The target is antibiotic biosynthesis monooxygenase from the Pseudomonas aeruginosa group.

Target sequence: MPALNPASHVVSIRARRGQSQLLGQRLHALALLGRAVPGCLRYEVSQAGEDADLWLIHSAWSDEDALLAHLCGEAQRVFAEVLWQALAATLEIEERIL

Starting nanobody, numbered sequentially rather than by an antibody scheme: EVQLVESGGGVVQPGRSLRLSCAASGFTFSDYYMHWVRQAPGKGLEWIGWISSRGRTAYNPSLKSLVTISRDDSTNTLYLQMNSLRAEDTAIYYCARAKGPLPFTSDSYWGKGTLVTVSS

Predicted starting complex, target first:
């Protein structure tokens, strides 16, 4: 069984006050697009524990090239939109795991 | 302090080529990903591409055949070559410094932009 080098990616996004629900809607729409990308193994959007304003995207990919294709495509557009529309206050890449 | 100054914009006819420059100062240019991003009038931001600290490039797939990004670490200058310009390429073009392959993080630093108008 060949060993794959899957890539894992976490993005944290803090909503501006009063915008968490709309931000969540936009991130869930992105997750739908992300799951359709070849090489996507998992794409989850969740709120971080008790903090309703902190959203996390966890994604897992069959290889790094698949992850980068997503990041250079639809993810960039959505991230730009949520910042420009003042839905998000911060957006950070937290880690790459695996 | 940190500065990014774009230049080379102006009015250009469709079908022509144009090279933009971004002069960087106030930080160690060679340590960063550098990005080009544009914003057409009344539209959102569109990422064009990046060049890594080691010179590797990646491009927005819709623009890949039309643009080339390069850097000159000895002069702290980032370049964008654009070919076969069209009216829809009219935009403000920004350079941005970032830690990695996404320019839209809260710790990115952006220049003020240079306007390119493609008009006959």
């Amino acid at each position: 069984m060949p060993a794959l080098n899957p890539a894992s990616h976490v993005v944290s996004i803090r909503a501006r006050r009063g915008q968490s629900q709309l931000l969540g809607q936009r991130l869930h729409a992105l997750a739908l697009l992300g799951r359709a990308v070849p090489g996507c193994l998992r794409y989850e959007v969740s709120q971080a524990g008790e903090d309703a304003d902190l959203w996390l995207i966890h994604s897992a990919w069959s290889d790094e090239d698949a992850l980068l294709a997503h990041l250079c495509g639809e993810a960039q557009r959505v991230f730009a939109e949520v910042l420009w529309q003042a839905l998000a206050a911060t957006l950070e890449i937290e880690e790459r795991i695996l | 302090e940190v500065q990014l100054v774009e230049s080379g914009g102006g009015v250009v006819q469709p079908g022509r080529s144009l090279r933009l420059s971004c002069a960087a100062s106030g930080f160690t240019f060679s340590d960063y990903y550098m990005h080009w991003v544009r914003q057409a009038p009344g539209k959102g931001l569109e990422w064009i591409g990046w060049i890594s600290s080691r010179g590797r490039t990646a491009y927005n797939p819709s623009l890949k055949s039309l643009v080339t990004i390069s850097r000159d670490d000895s002069t702290n200058t980032l370049y964008l070559q654009m070919n076969s310009l069209r009216a829809e390429d009219t935009a403000i073009y920004y350079c941005a410094r970032a830690k990695g392959p996404l320019p839209f993080t809260s710790d990115s630093y952006w220049g003020k932009g240079t306007l390119v108008t493609v008009s006959s």

All structures and outcomes here are computed from predicted binding interfaces, not measured.

The first design is T105H in the binder's CDR3, where threonine rests against target L91. Per the model, T105H probably lowers affinity, so the starting sequence remains the current lead. The variant cannot be placed reliably on the target, though one guess is that the histidine ring is too bulky beside this strand.

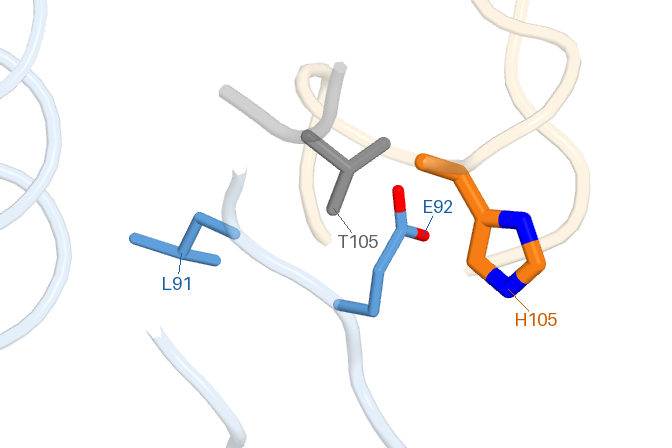
T105H is laid onto the earlier pose, with the old side chain in gray, the new one in orange, and target L91 and E92 in blue. Only one of the repeated predictions is pictured each time, with dashes for its possible hydrogen bonds; some don't hold up in repeat predictions, and the text doesn't count them.

L102N/F104V changes two CDR3 residues: L102 touches target L71, F79 and I93, while F104 touches target Q76 and A80. If this pair is applied, binding is predicted to go down. No dependable binding mode emerges. Both swaps remove hydrophobic surface, a plausible cause, but their effects cannot be separated.

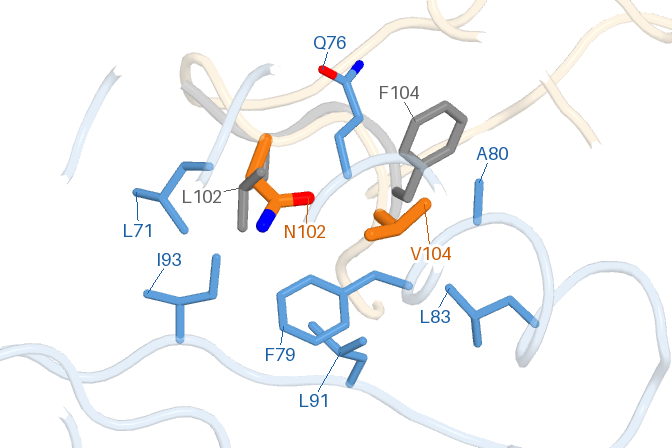
L102N/F104V is shown with target L71, Q76, F79, A80 and I93.

F104Y/D107G alters the ring lying on target Q76 and A80 and removes a CDR3 aspartate close to target E92. Adding the pair should make predicted binding tighter, and it becomes the current lead. Binder Y104 hydrogen-bonds to target Q76 and packs against F79, A80 and L83, while binder S106 gains a backbone hydrogen bond to target E92. The glycine makes no lasting contact. Fuller helix coverage, relief of charge repulsion, or both could explain the gain.

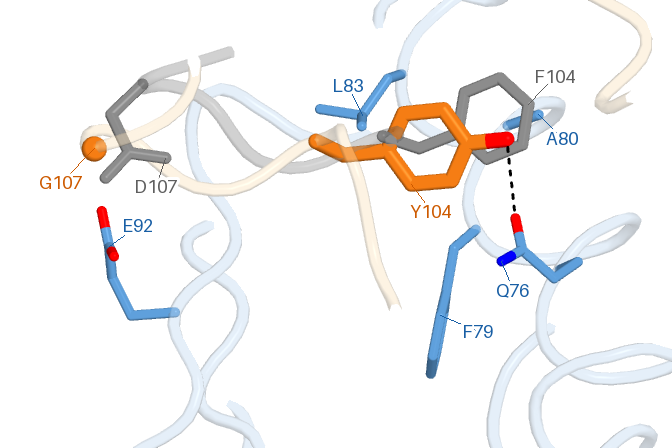
F104Y/D107G is shown with target Q76, F79, A80, L83 and E92.

Y104I replaces the new tyrosine, which contacts target Q76, F79, A80 and L83, with a branched aliphatic side chain. The computed outcome against the current lead is a large loss. The model finds no convincing pose, perhaps because isoleucine cannot cover the helix as a flat ring does.

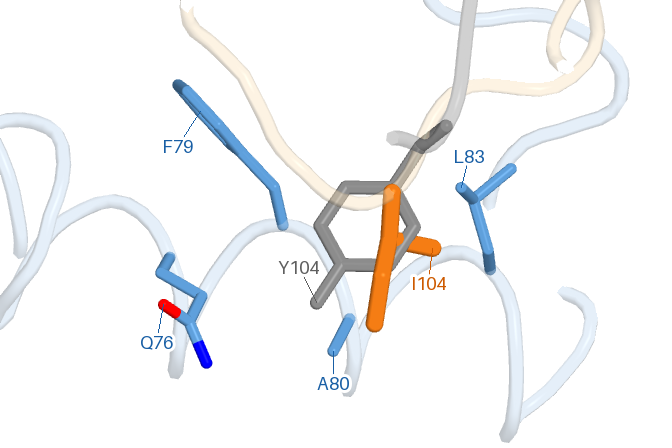
Y104I is shown with target Q76, F79, A80 and L83.

L102I moves the branch point of a side chain that now touches target Q76, F79 and I93. It yields a tighter binder in the model and joins the current lead. Isoleucine keeps those contacts and adds target L71, suggesting that its shape better suits this spot between helix and strand.

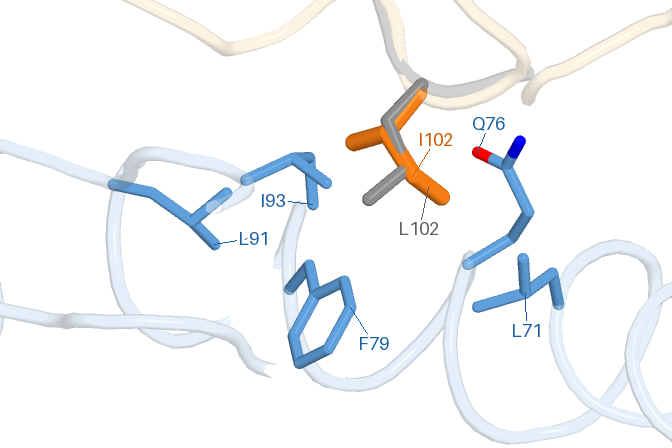
L102I is shown with target L71, Q76, F79 and I93.

I102T puts a smaller, polar residue where isoleucine meets target L71, Q76, F79 and I93. Per the model, it probably leaves affinity about the same, and the current lead keeps I102. Threonine still touches target I93 and now hydrogen-bonds to Q76. Elsewhere, binder P101 loses target L68, and binder Y104 loses its hydrogen bond to target Q76. The new polar contact may offset these losses.

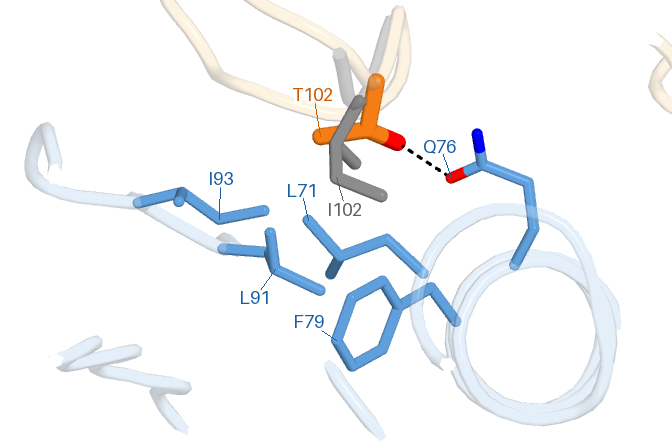
I102T is shown with target L71, Q76, F79 and I93.

P101N/P103Y replaces both CDR3 prolines. P101 lies against target L68 and makes a backbone hydrogen bond to target Q76, which binder P103 only grazes. With both swaps applied, binding is expected to drop sharply. The resulting pose is uncertain. Proline restricts the backbone, so one or both may be holding the loop in shape.

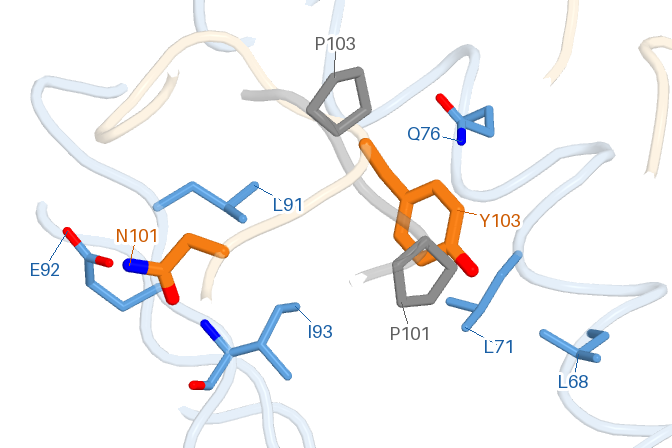
P101N/P103Y is overlaid on the earlier pose near target L68, L71, Q76 and I93.

T105I enlarges a residue that, in the current lead, lies along target L91, E92 and I93. This swap should make modelled binding weaker. Isoleucine touches the same residues, but binder Y104 loses its hydrogen bond to target Q76. The extra bulk may nudge the loop, or the threonine hydroxyl may be better suited to a site beside a glutamate.

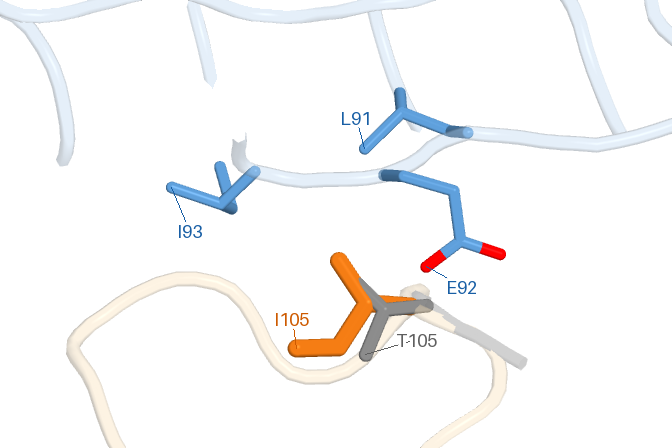
T105I is shown with target L91, E92 and I93.

Y104R puts a long, positively charged side chain where tyrosine hydrogen-bonds to target Q76 and covers F79, A80 and L83. Relative to the current lead, the predicted result is a heavy loss, with no trustworthy pose. Arginine can donate hydrogen bonds, but its charge probably sits poorly on this largely nonpolar patch.

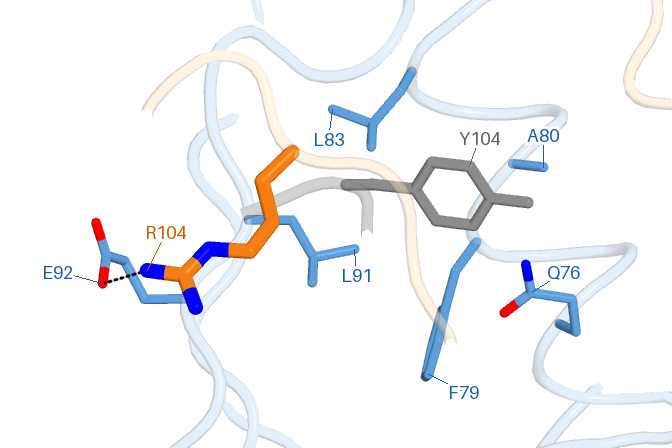
Y104R is shown with target Q76, F79, A80 and L83.

T105L returns to the threonine on target L91, E92 and I93. It yields a much looser binder by prediction. Leucine retains those contacts, and binder S106 gains a backbone-to-backbone hydrogen bond with target L91. However, target Q76 loses both its packing with binder I102 and its hydrogen bond with binder Y104. Fitting a larger residue against the strand may disturb the loop's seat on the helix.

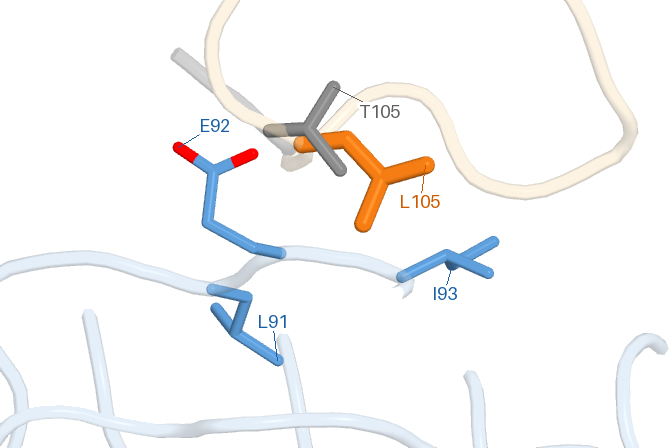
T105L is shown with target L91, E92 and I93.

R56L/I102F changes a CDR2 arginine that forms a salt bridge with target D65, along with the isoleucine on target L71, Q76, F79 and I93. Per the model, the pair probably lowers affinity a great deal. Binder L56 has no stable partner, while F102 keeps the isoleucine's contacts and reaches target H9. Binder P101 shifts from target L68 to I93. The missing salt bridge, crowding by the ring, or both could be responsible.

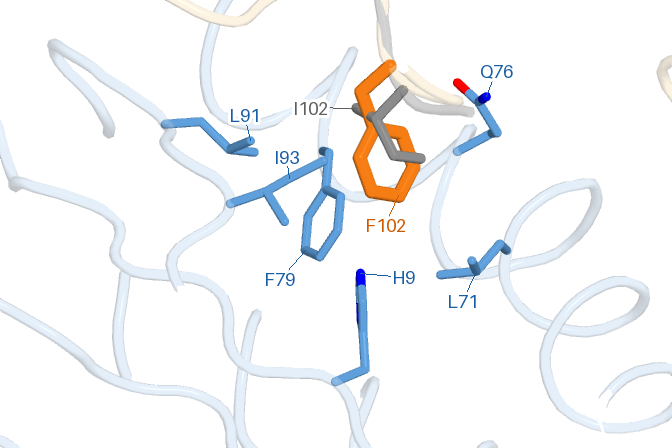
The I102F swap is shown with target H9, L71, Q76, F79 and I93.

Y104L tries leucine in place of the tyrosine on target Q76, F79, A80 and L83. If it is applied, computed binding falls steeply. As with isoleucine here, the model cannot settle on a pose, which suggests that hydrophobicity is not enough without the aromatic ring.

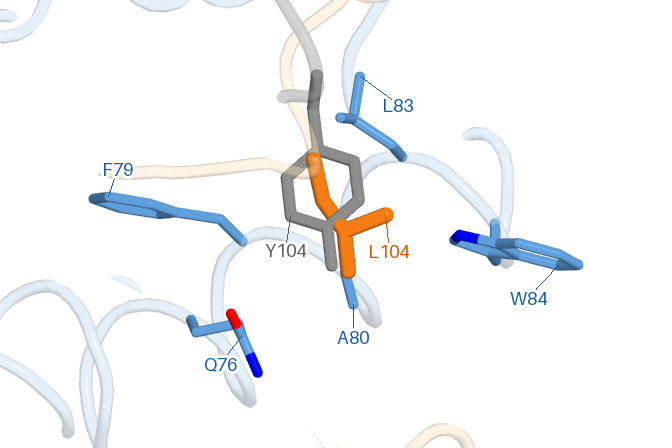
Y104L is shown with target Q76, F79, A80, L83 and W84.

P103A changes only the proline that brushes target Q76. Adding it should make binding much weaker, according to the prediction. Alanine makes a backbone hydrogen bond to target Q76, and binder S106 pairs its backbone with that of target L91. Meanwhile, binder Y104 trades its Q76 hydrogen bond for packing, binder I102 loses Q76, and binder T105 loses target E92. Such widespread changes suggest that the proline's job is to shape the loop.

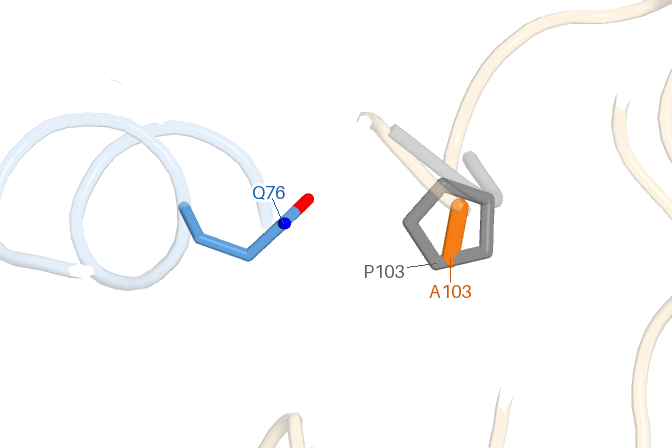
P103A is shown with target Q76.

W50F/I102Q shrinks a CDR2 tryptophan in light contact with target L68 and C72, and puts an amide where isoleucine meets target L71, Q76, F79 and I93. Against the current lead, the modelled outcome is a loss. Binder F50 rests on target L68, while binder Q102 hydrogen-bonds to the backbone of target L71 and touches F79 and I93. Since threonine is tolerated at 102, polarity alone is an unlikely explanation, and neither swap can be singled out.

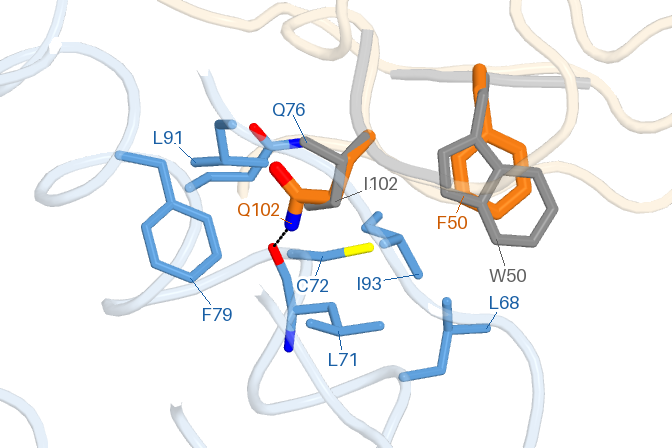
W50F/I102Q is shown with target L68, L71, C72, F79 and I93.

P103I/Y104L replaces the proline skimming target Q76 and the tyrosine on target Q76, F79, A80 and L83. The pair yields a far looser predicted binder, with no reliable placement. Y104L does similar damage alone, so this says little about isoleucine at 103 except that it offers no rescue.

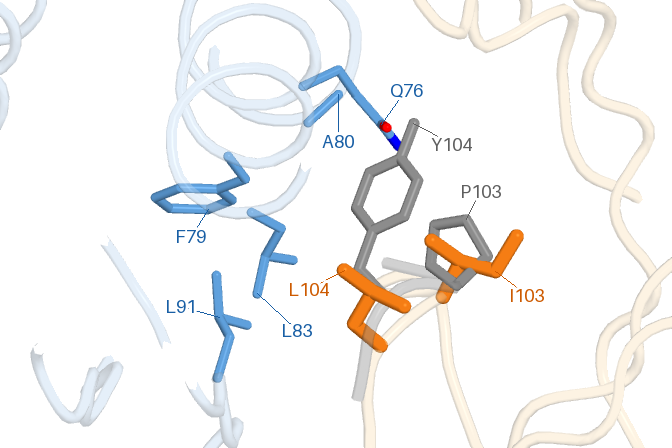
P103I/Y104L is overlaid on the earlier pose near target Q76, F79, A80 and L83.

Y33V trims a CDR1 tyrosine that has no consistent contact with the target. Per the model, it probably boosts affinity, and it is carried into the current lead. Binder V33, W50 and S52 now gather around target L98, and binder R54 hydrogen-bonds to that residue's backbone. Removing the ring may make room for the end of the target chain. That apparently outweighs binder Y104 losing its hydrogen bond to target Q76 and binder T105 losing target E92.

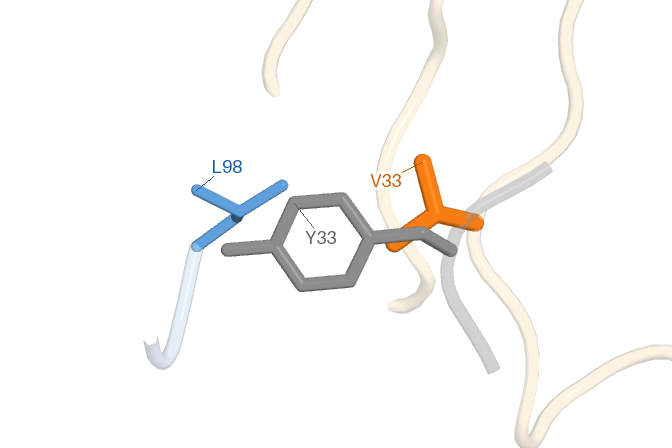
Y33V is shown with target L98.

R54V/R56M removes two CDR2 arginines: R54 hydrogen-bonds to the backbone of target L98, and R56 pairs with target D65. If both swaps are made, binding is predicted to go down sharply. No well-defined complex results. Neither new side chain can replace those polar interactions, which is a likely cause, though the share of each is unknown.

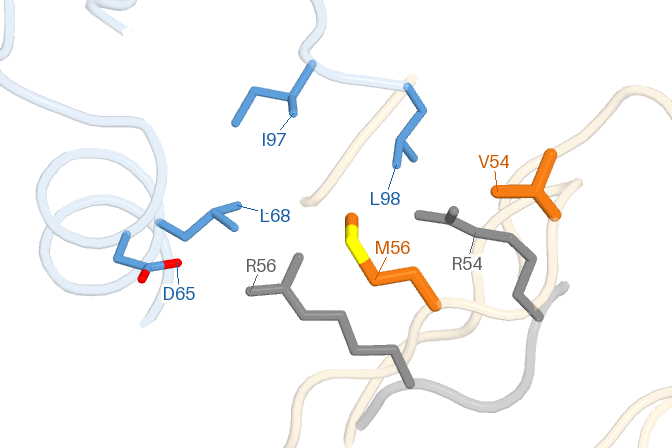
R54V/R56M is shown with target D65, L68, I97 and L98.

P103Y puts a large aromatic residue in place of the proline that lightly touches target Q76. Adding it should make computed binding far weaker. The pose is too uncertain to read contacts from. With both alanine and tyrosine faring badly here, loss of proline's backbone constraint is a likelier reason than size.

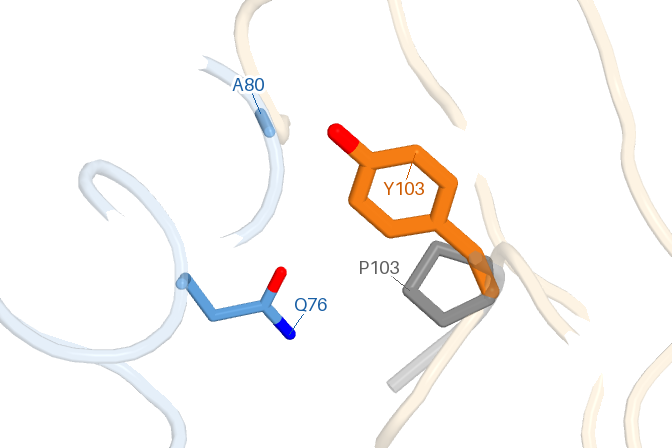
P103Y is overlaid on the earlier pose near target Q76 and A80.

The best design overall is Y33V/L102I/F104Y/D107G, which has a confidently modelled interface and is predicted to bind far better than the start.

Final sequence: EVQLVESGGGVVQPGRSLRLSCAASGFTFSDYVMHWVRQAPGKGLEWIGWISSRGRTAYNPSLKSLVTISRDDSTNTLYLQMNSLRAEDTAIYYCARAKGPIPYTSGSYWGKGTLVTVSS

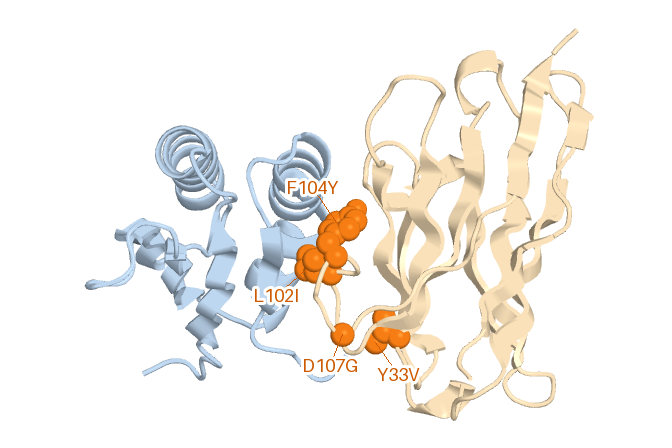
The whole final complex is shown with the target in pale blue, the binder in pale orange, and the side chains changed from the start as orange spheres.

For this target, the predictions favor a CDR3 that spans the helical surface and the neighboring strand. Binder position 104 wants an aromatic ring against target F79, A80 and L83. Tyrosine serves well, although its hydrogen bond to target Q76 is absent from the best design and seems dispensable. Binder position 102 favors a compact, beta-branched side chain, with isoleucine ahead of leucine and threonine about level with isoleucine. Keep binder P103, probably for loop shape, T105 on the target strand, and S106 for its hydrogen bond to target E92. Glycine at binder position 107 avoids a like charge near E92, though its benefit is seen only together with F104Y.

Outside CDR3, the predictions favor a small hydrophobic residue such as valine at binder position 33, joining W50 and S52 around target L98. Binder R54 and R56 supply polar contacts to target L98 and D65 and look worth keeping, as does P101 in CDR3, although each is changed only as part of a pair. Avoid aliphatic residues or arginine at binder position 104, larger side chains at 105, replacing the proline at 103, and making both CDR2 arginines hydrophobic.